Interviewer: What is the target, and where does the binder sit?

Designer: It is a tail terminator protein from Nocardia. The site takes in one face of a helix and the long, proline-containing stretch that follows it.

Interviewer: The target sequence is: MSEPISFADIEIALANHLTTELAARNVLVPVVIAVPSTRPKRFVRLVRVGGSTSNLVTDRPRIVAECWDSIGAGAADLARIVRALIRATAPGYIGPVWVNKVIDLGIAFIPDPDTNTPRYLVSAELHVRGEELT

The starting design, a 72-residue minibinder, is: HSFLTLAERRRTAEEWLAALEAYRAAHPDSPLRDDVERAISFLEVVVSHDPSPLTPTVYRLVRRLVEKVRAQ

In silico complex, binder last:
């Protein structure tokens, strides 16, 4: 009898991984799921924007990392680092999640429509393995 | 694993934020000014929005900074 398989919150696992990897490189920026009401000058927000399960034990989430800075060049610099860190997750674990492959889907400059704050959006599709429920 | 709960991270961040804000006010020309500003900005998110970014690696980085400012 096989155990049920869950797909861990890839946004949470990736957020904690990115925050840690950025800190290891002296880039102290929070990586969050929701935009803070009191916004820091610089942060990353992760959003799952889609994806499909390839089979019962794998998932292919599409993730957008919104790289925010009050200065456009700062957002671009942050996006380059974040893009590299996301690509480096495969093959390997981020927290409990095995990442088999990363497909880089590009980067776009899209300021926040409400505040016109600079943002670069790093898009990727991660191929991940589900974790048994226990 | 035994690392801090989200509530504990928020409480730690509140303590560290207060310490760093006091240091900033007392030492406006410190060579640590940029490090302190970045940590304050980060800890404000931990306190007011989401404690999860205070991961073990970030915790150690910010703790070292807080220890430096307390030694001043």
């Amino acid at each position: 009898m096989s155990e049920p398989i869950s797909f861990a919150d890839i946004e949470i696992a990736l957020a904690n991984h990115l925050t840690t990897e950025l800190a290891a490189r002296n880039v102290l920026v929070p990586v969050v799921i929701a935009v803070p009401s009191t916004r820091p000058k610089r942060f990353v927000r992760l959003v799952r924007v889609g994806g499909s399960t390839s089979n019962l034990v794998t998932d292919r989430p599409r993730i957008v990392a919104e790289c925010w800075d009050s200065i456009g060049a700062g957002a671009a610099d942050l996006a380059r680092i974040v893009r590299a860190l996301i690509r480096a997750t495969a093959p390997g674990y981020i927290g409990p999640v095995w990442v088999n492959k990363v497909i880089d889907l590009g980067i776009a400059f899209i300021p926040d429509p409400d505040t016109n704050t600079p943002r670069y959006l790093v898009s990727a599709e991660l191929h991940v393995r589900g974790e048994e429920l226990t | 694993h035994s690392f801090l709960t989200l509530a504990e991270r928020r409480r730690t961040a509140e303590e560290w934020l207060a310490a760093l804000e006091a240091y900033r006010a007392a030492h406006p020309d410190s060579p640590l000014r940029d490090d302190v500003e970045r940590a304050i900005s980060f800890l404000e998110v931990v306190v007011s929005h989401d404690p999860s970014p205070l991961t073990p690696t970030v915790y150690r980085l910010v703790r070292r900074l807080v220890e430096k400012v307390r030694a001043q």

How do they meet?

Designer: All structures and changes in binding here come from computation, not measurement. The binder's second helix lays F42, V45 and H49 mainly along the target's loops. Its loop residue T55 and third-helix residues T57, V58, L61 and V62 cover the target's helix and nearby L28.

Interviewer: In the binder, F42 touches target T19, L28, V29 and P30, and V45 touches target P30 and P40. What do F42H and V45I do together?

Designer: The calculation strongly disfavors the pair and cannot place the binder reliably. Polar histidine may suit this hydrophobic patch poorly, or isoleucine may crowd it, but the effects cannot be separated. The starting design remains the reference, against which each variant is built and judged.

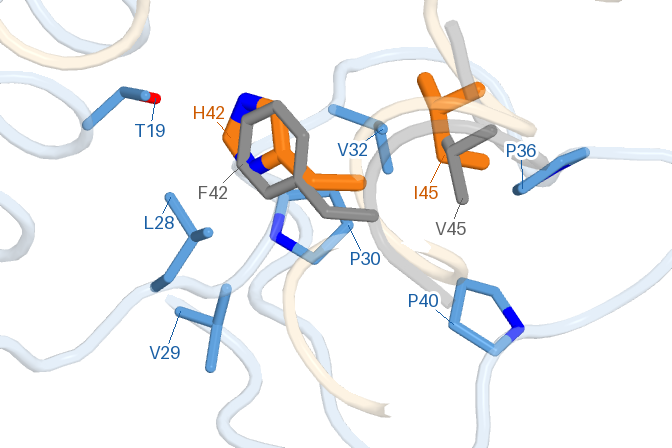
F42H and V45I near target T19, L28, P30 and P40, with old side chains gray, new ones orange and target residues blue. Here and below, any dashes link polar atoms that lie close in one sampled model; a bond that most other predictions lack is treated as absent in the text.

Interviewer: What about F42L alone, facing the same four target residues?

Designer: It is disfavored. Leucine keeps target L28 and P30 but loses T19 and V29, so it probably lacks the reach to cover the patch.

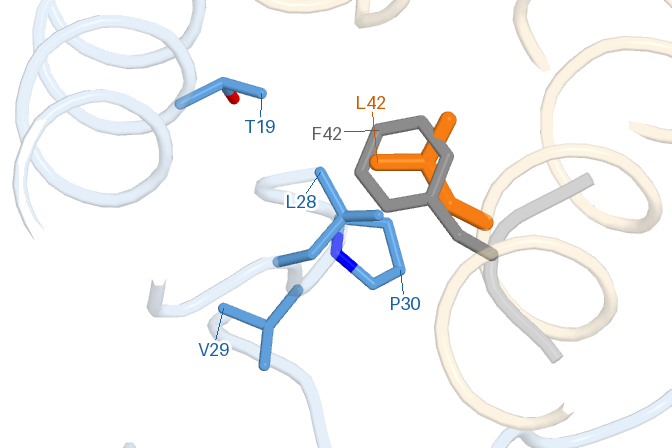
F42L with target T19, L28, V29 and P30.

Interviewer: Binder D50 lies in a loop, with no consistent target contact. How does D50G fare?

Designer: The calculation disfavors it. Glycine makes no lasting contact either, and neighboring H49 loses its packing against target V32 and A34 and its hydrogen bond to the A34 backbone. A more flexible loop may unsettle the end of the helix.

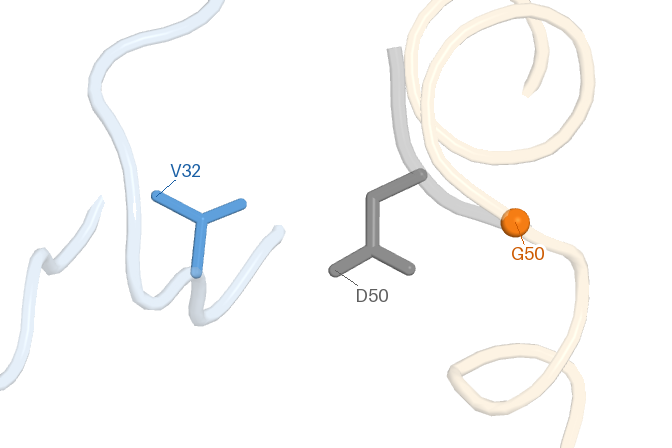
D50G with target V32.

Interviewer: And A39M, where the second helix just grazes target L28?

Designer: That substitution is disfavored, although methionine does rest against L28. The contacts do not explain the loss.

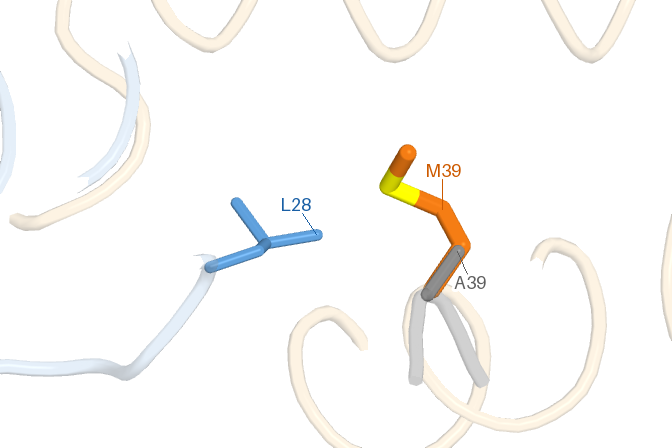
A39M beside target L28.

Interviewer: On the same helix, S41 only brushes target P40 and K41. What happens with S41E?

Designer: It is favored by the calculation and becomes the reference. Glutamate packs against both residues and hydrogen-bonds to the backbone of target K41. Its length probably closes a gap that serine leaves, and its negative charge may suit the nearby lysine.

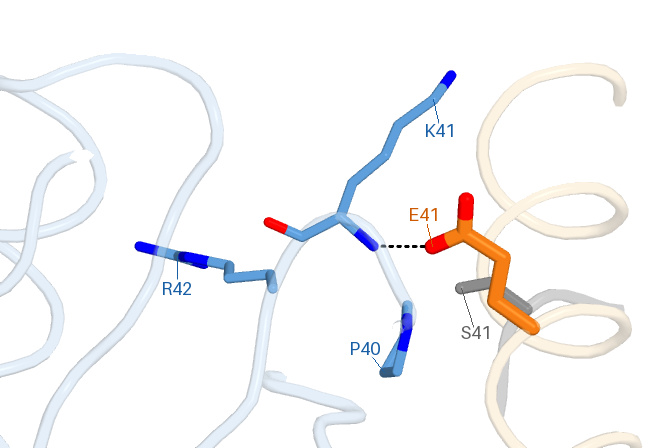
S41E with target P40, K41 and R42.

Interviewer: Suppose E41N replaces that glutamate lying against target P40 and K41.

Designer: The variant is disfavored, so E41 stays. Asparagine makes only glancing contact, and the hydrogen bond disappears. Like serine, it is shorter and uncharged, which suggests that polarity alone is insufficient.

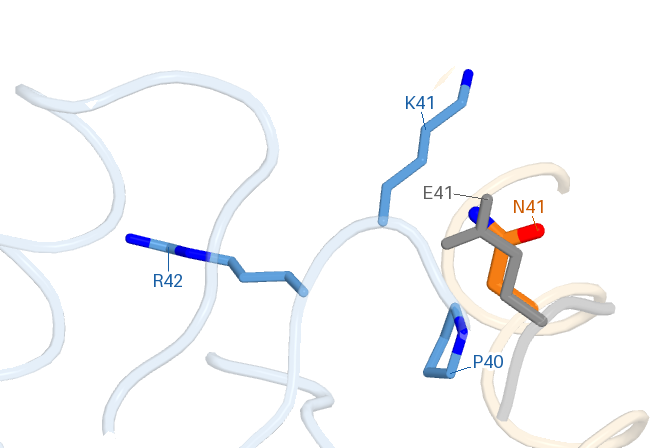
E41N with target P40, K41 and R42.

Interviewer: At the end of the second helix, H49 touches target V32, A34 and P36 and bonds to the A34 backbone. What of H49K?

Designer: The calculation disfavors it heavily. Lysine scarcely reaches target P36. Binder P53 gains target T19, but binder V45 and T55 lose target P40 and N16, respectively. The flexible lysine apparently fails to replace histidine's anchoring, letting the interface shift.

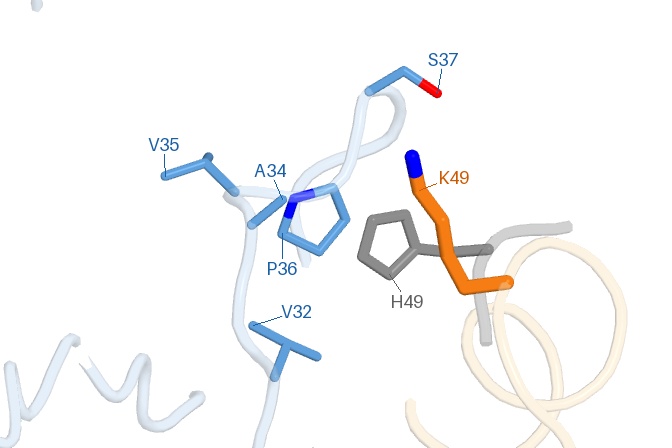
H49K with target V32, A34, P36 and S37.

Interviewer: Back at binder A39, with its faint contact to target L28, how does A39V do?

Designer: It comes out about even, and the reference keeps alanine. Valine packs against L28 and binder P53 gains target P30, while binder V62 loses L28. These gains and losses may cancel.

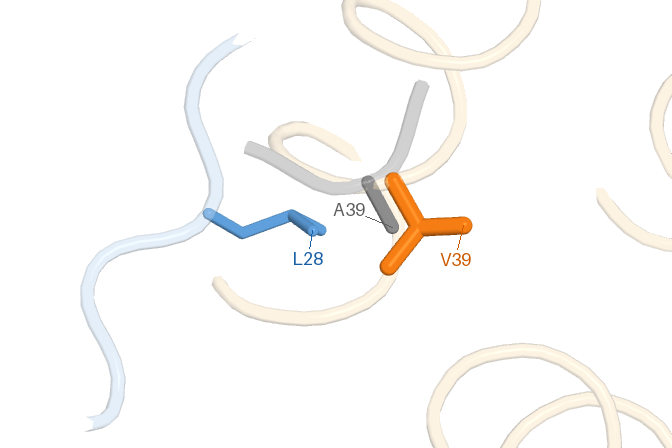
A39V beside target L28.

Interviewer: Binder V45 touches target P30 and P40, while binder T55 touches target N16 and hydrogen-bonds to T20. What about V45M with T55A?

Designer: Together they are disfavored. Methionine meets target P30 and P36, and alanine only skims T20. Binder H49 loses its hold on target V32 and A34, and binder R38 approaches the similarly positive target R42. Added bulk, the missing threonine hydroxyl or both could be responsible.

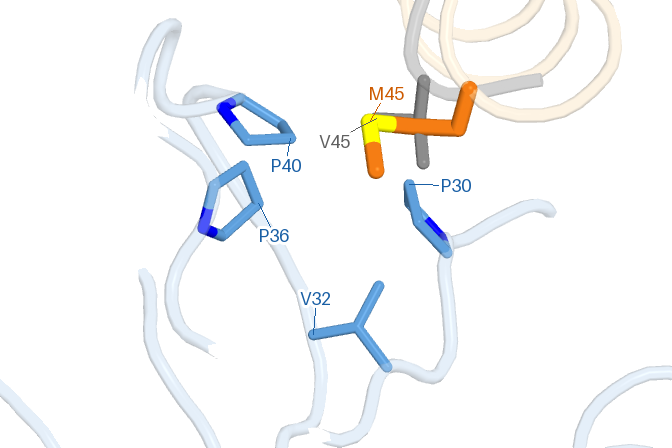
V45M with target P30, V32, P36 and P40.

Interviewer: On the second helix, S48 has no stable target contact, and H49 sits against target V32, A34 and P36. How do S48N and H49D fare together?

Designer: The calculation favors them, and both join E41 in the reference. Asparagine lightly touches target S37. Aspartate packs against target P36 and S37 and hydrogen-bonds to both the backbone and side chain of S37, while binder V45 gains P36. A carboxylate is well suited to such donors, but neither substitution can take the credit alone.

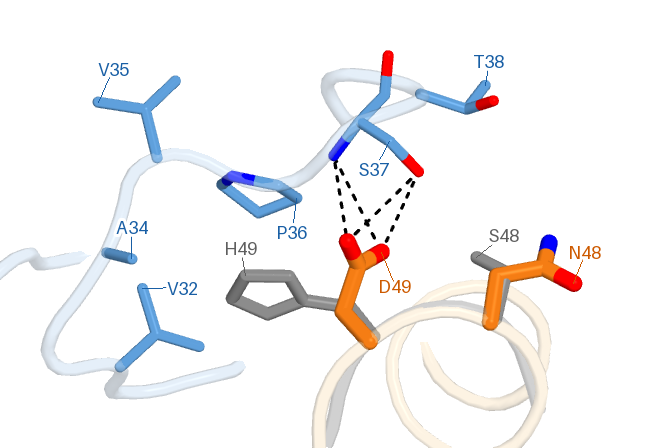
S48N and H49D with target V32, A34, P36 and S37.

Interviewer: What if D49M replaces the aspartate bonded to target S37?

Designer: That is strongly disfavored. Methionine retains only target P36. Binder V58 gains target A23, but binder E41 loses a salt bridge to target K41, and binder V45 loses target P36 and P40. Hydrophobic contact seems a poor exchange for hydrogen bonds here.

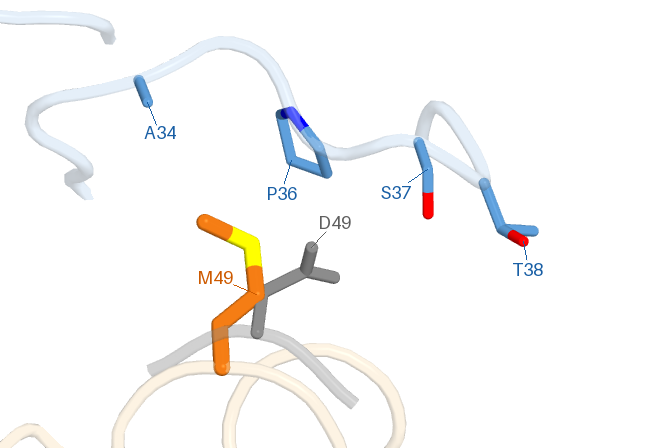
D49M with target A34, P36, S37 and T38.

Interviewer: Binder V45 now lies among target P30, P36 and P40. What does V45R do?

Designer: It is heavily disfavored, and no dependable arrangement of the complex emerges. A long, charged side chain probably cannot be accommodated among three nonpolar proline rings.

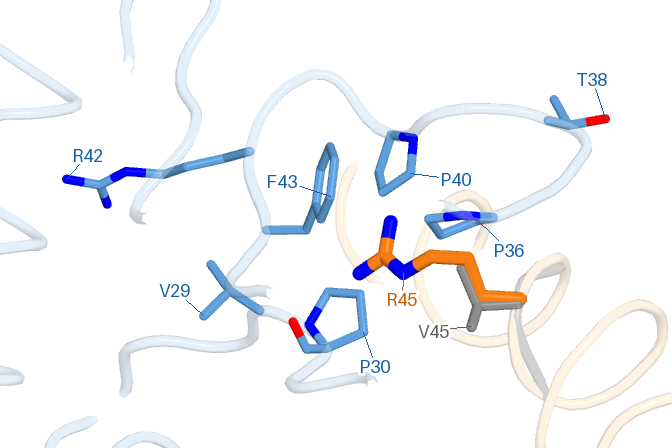
V45R laid onto the earlier design's pose, with target P30, P36, P40 and R42.

Interviewer: And F42E, at the ring that covers target T19, L28, V29 and P30?

Designer: The calculation disfavors it by a wide margin, again without a trustworthy placement. Burying a carboxylate on that largely hydrophobic surface would probably cost its hydration with little in return.

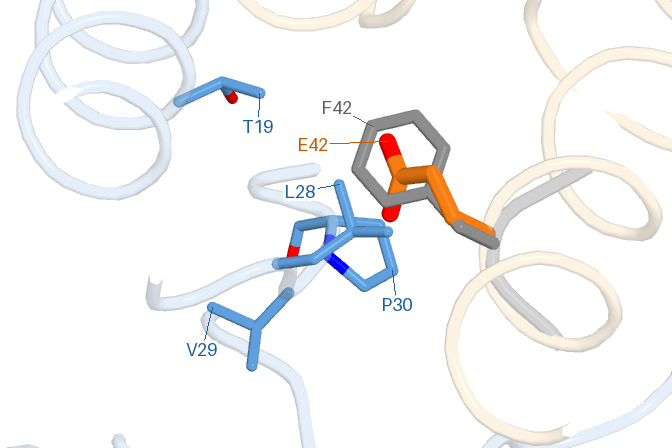
F42E laid onto the earlier design's pose, with target T19, L28, V29 and P30.

Interviewer: The binder's loop residue P53 makes marginal contact with target N16, T19 and V31. How does P53L come out?

Designer: It is favored and carried into the reference. Leucine settles against target T19, plausibly because it extends farther than proline. The gain comes even though binder T55 loses target N16 and binder R38 nears the like charge of target R42.

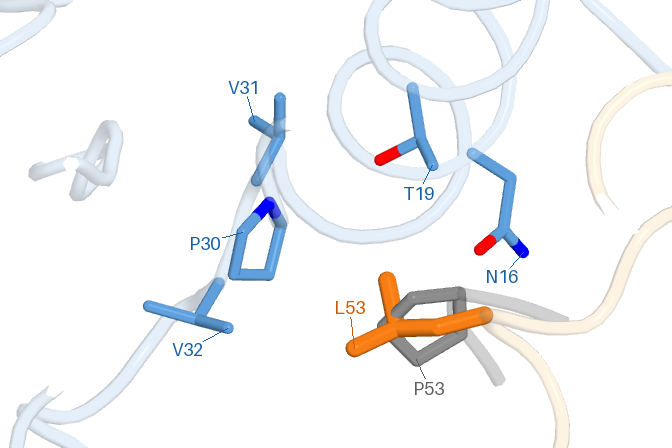
P53L with target N16, T19, P30 and V31.

Interviewer: What about Q72D, at the binder's C-terminus, where glutamine has no regular target partner?

Designer: The calculation is essentially indifferent, and Q72 stays. Aspartate finds no partner either, presumably being too far from the site.

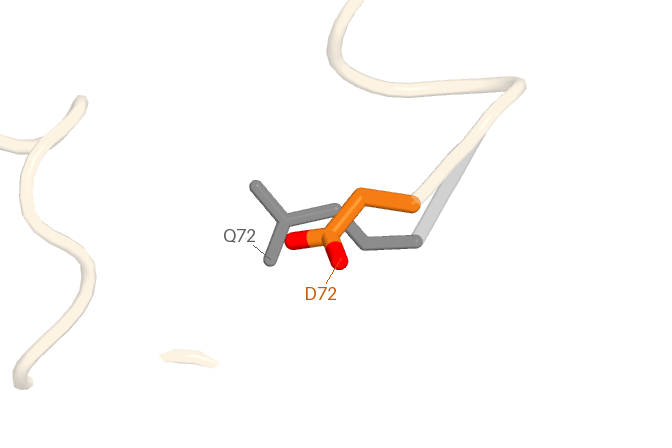
Q72D, with no target residue close enough to draw.

Interviewer: How does V45F fare in valine's place among target P30, P36 and P40?

Designer: It is strongly disfavored. Phenylalanine touches target P30, V32 and P36, and binder V58 gains target T19. However, binder E41 loses its packing with target K41, and binder D49 loses target P36 and the S37 backbone bond. The large ring probably wedges its neighbors away.

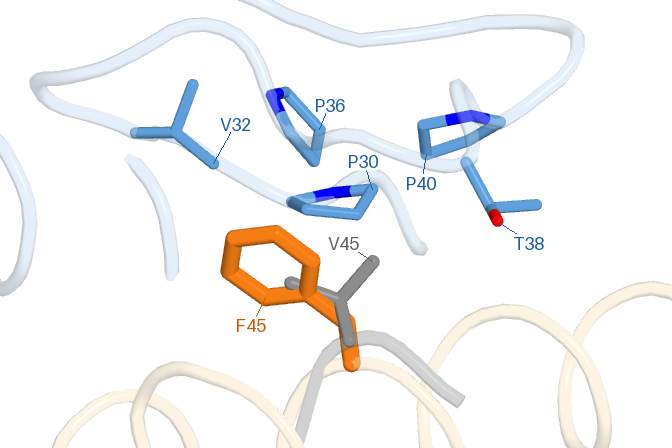
V45F with target P30, V32, P36 and P40.

Interviewer: And F42M, where phenylalanine spans target T19, L28, V29 and P30?

Designer: The result is roughly neutral, so F42 remains. Methionine keeps all but T19. Binder L53 gains target P30, binder V45 loses target P40, and binder R38 is no longer near target R42. Unlike leucine at this position, methionine still reaches V29, suggesting that nonpolar reach matters more than aromaticity.

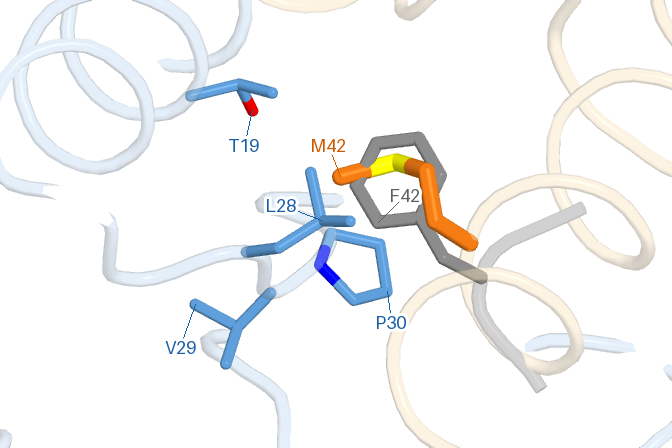
F42M with target T19, L28, V29 and P30.

Interviewer: Binder D49 rests on target P36 and hydrogen-bonds to S37. What follows from D49G?

Designer: The calculation disfavors it. Glycine holds no lasting target contact, and the missing interactions probably outweigh any relief from binder R38 leaving target R42.

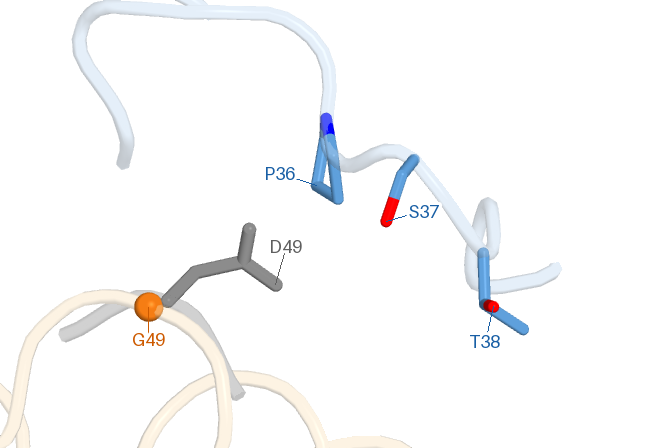
D49G with target P36, S37 and T38.

Interviewer: What if D49H restores histidine in place of that same partner of target P36 and S37?

Designer: It is neither favored nor disfavored, and D49 stays. Histidine regains target V32 and A34, including the backbone bond, and keeps P36. Binder L53 gains target P30, binder V45 loses target P36, and binder R38 parts from target R42. There seem to be two comparable ways to anchor this target loop, which cautions against crediting aspartate alone for the earlier paired gain.

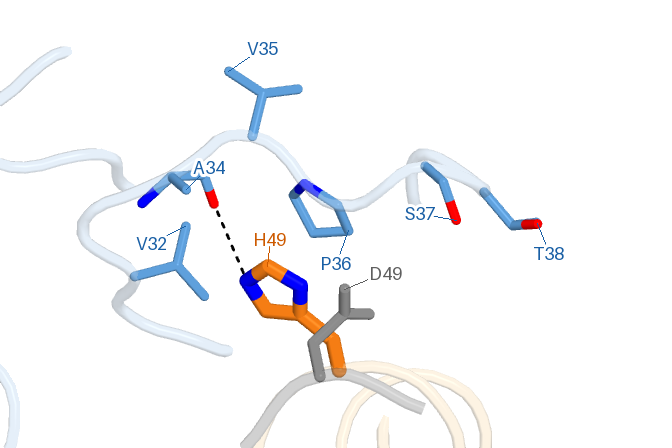
D49H with target V32, A34, P36 and S37.

Interviewer: Which design comes out best overall?

Designer: The one carrying S41E, S48N, H49D and P53L. The calculation strongly favors it over the start, and its interface is predicted with confidence. Its sequence is: HSFLTLAERRRTAEEWLAALEAYRAAHPDSPLRDDVERAIEFLEVVVNDDPSLLTPTVYRLVRRLVEKVRAQ

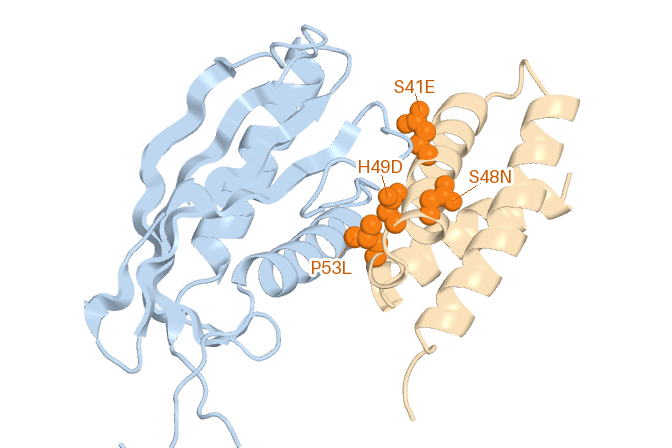
The whole final complex, with the target pale blue, the binder pale orange and side chains that differ from the start as orange spheres.

Interviewer: What does this target want from a binder?

Designer: The predictions favor a closely fitted hydrophobic center with polar anchors on either side. Binder position 42 suits phenylalanine or methionine, reaching across target L28, V29 and P30. Position 45 suits a compact valine among the target's prolines. Glutamate at binder position 41 reaches the backbone of target K41, while position 49 does best with aspartate bonding to target S37 or histidine bonding to target A34.

Along the target's helix, leucine is favored over proline at binder position 53. Binder T55 bonds to target T20, and binder T57, L61 and V62 extend the packing toward target L28, though none of those four is varied alone.

The predictions argue against charge at binder positions 42 and 45, a large ring at 45, methionine at 39, and lysine, methionine or glycine at 49. They also disfavor glycine at 50, where a residue without a steady target contact may still support a neighbor that has one.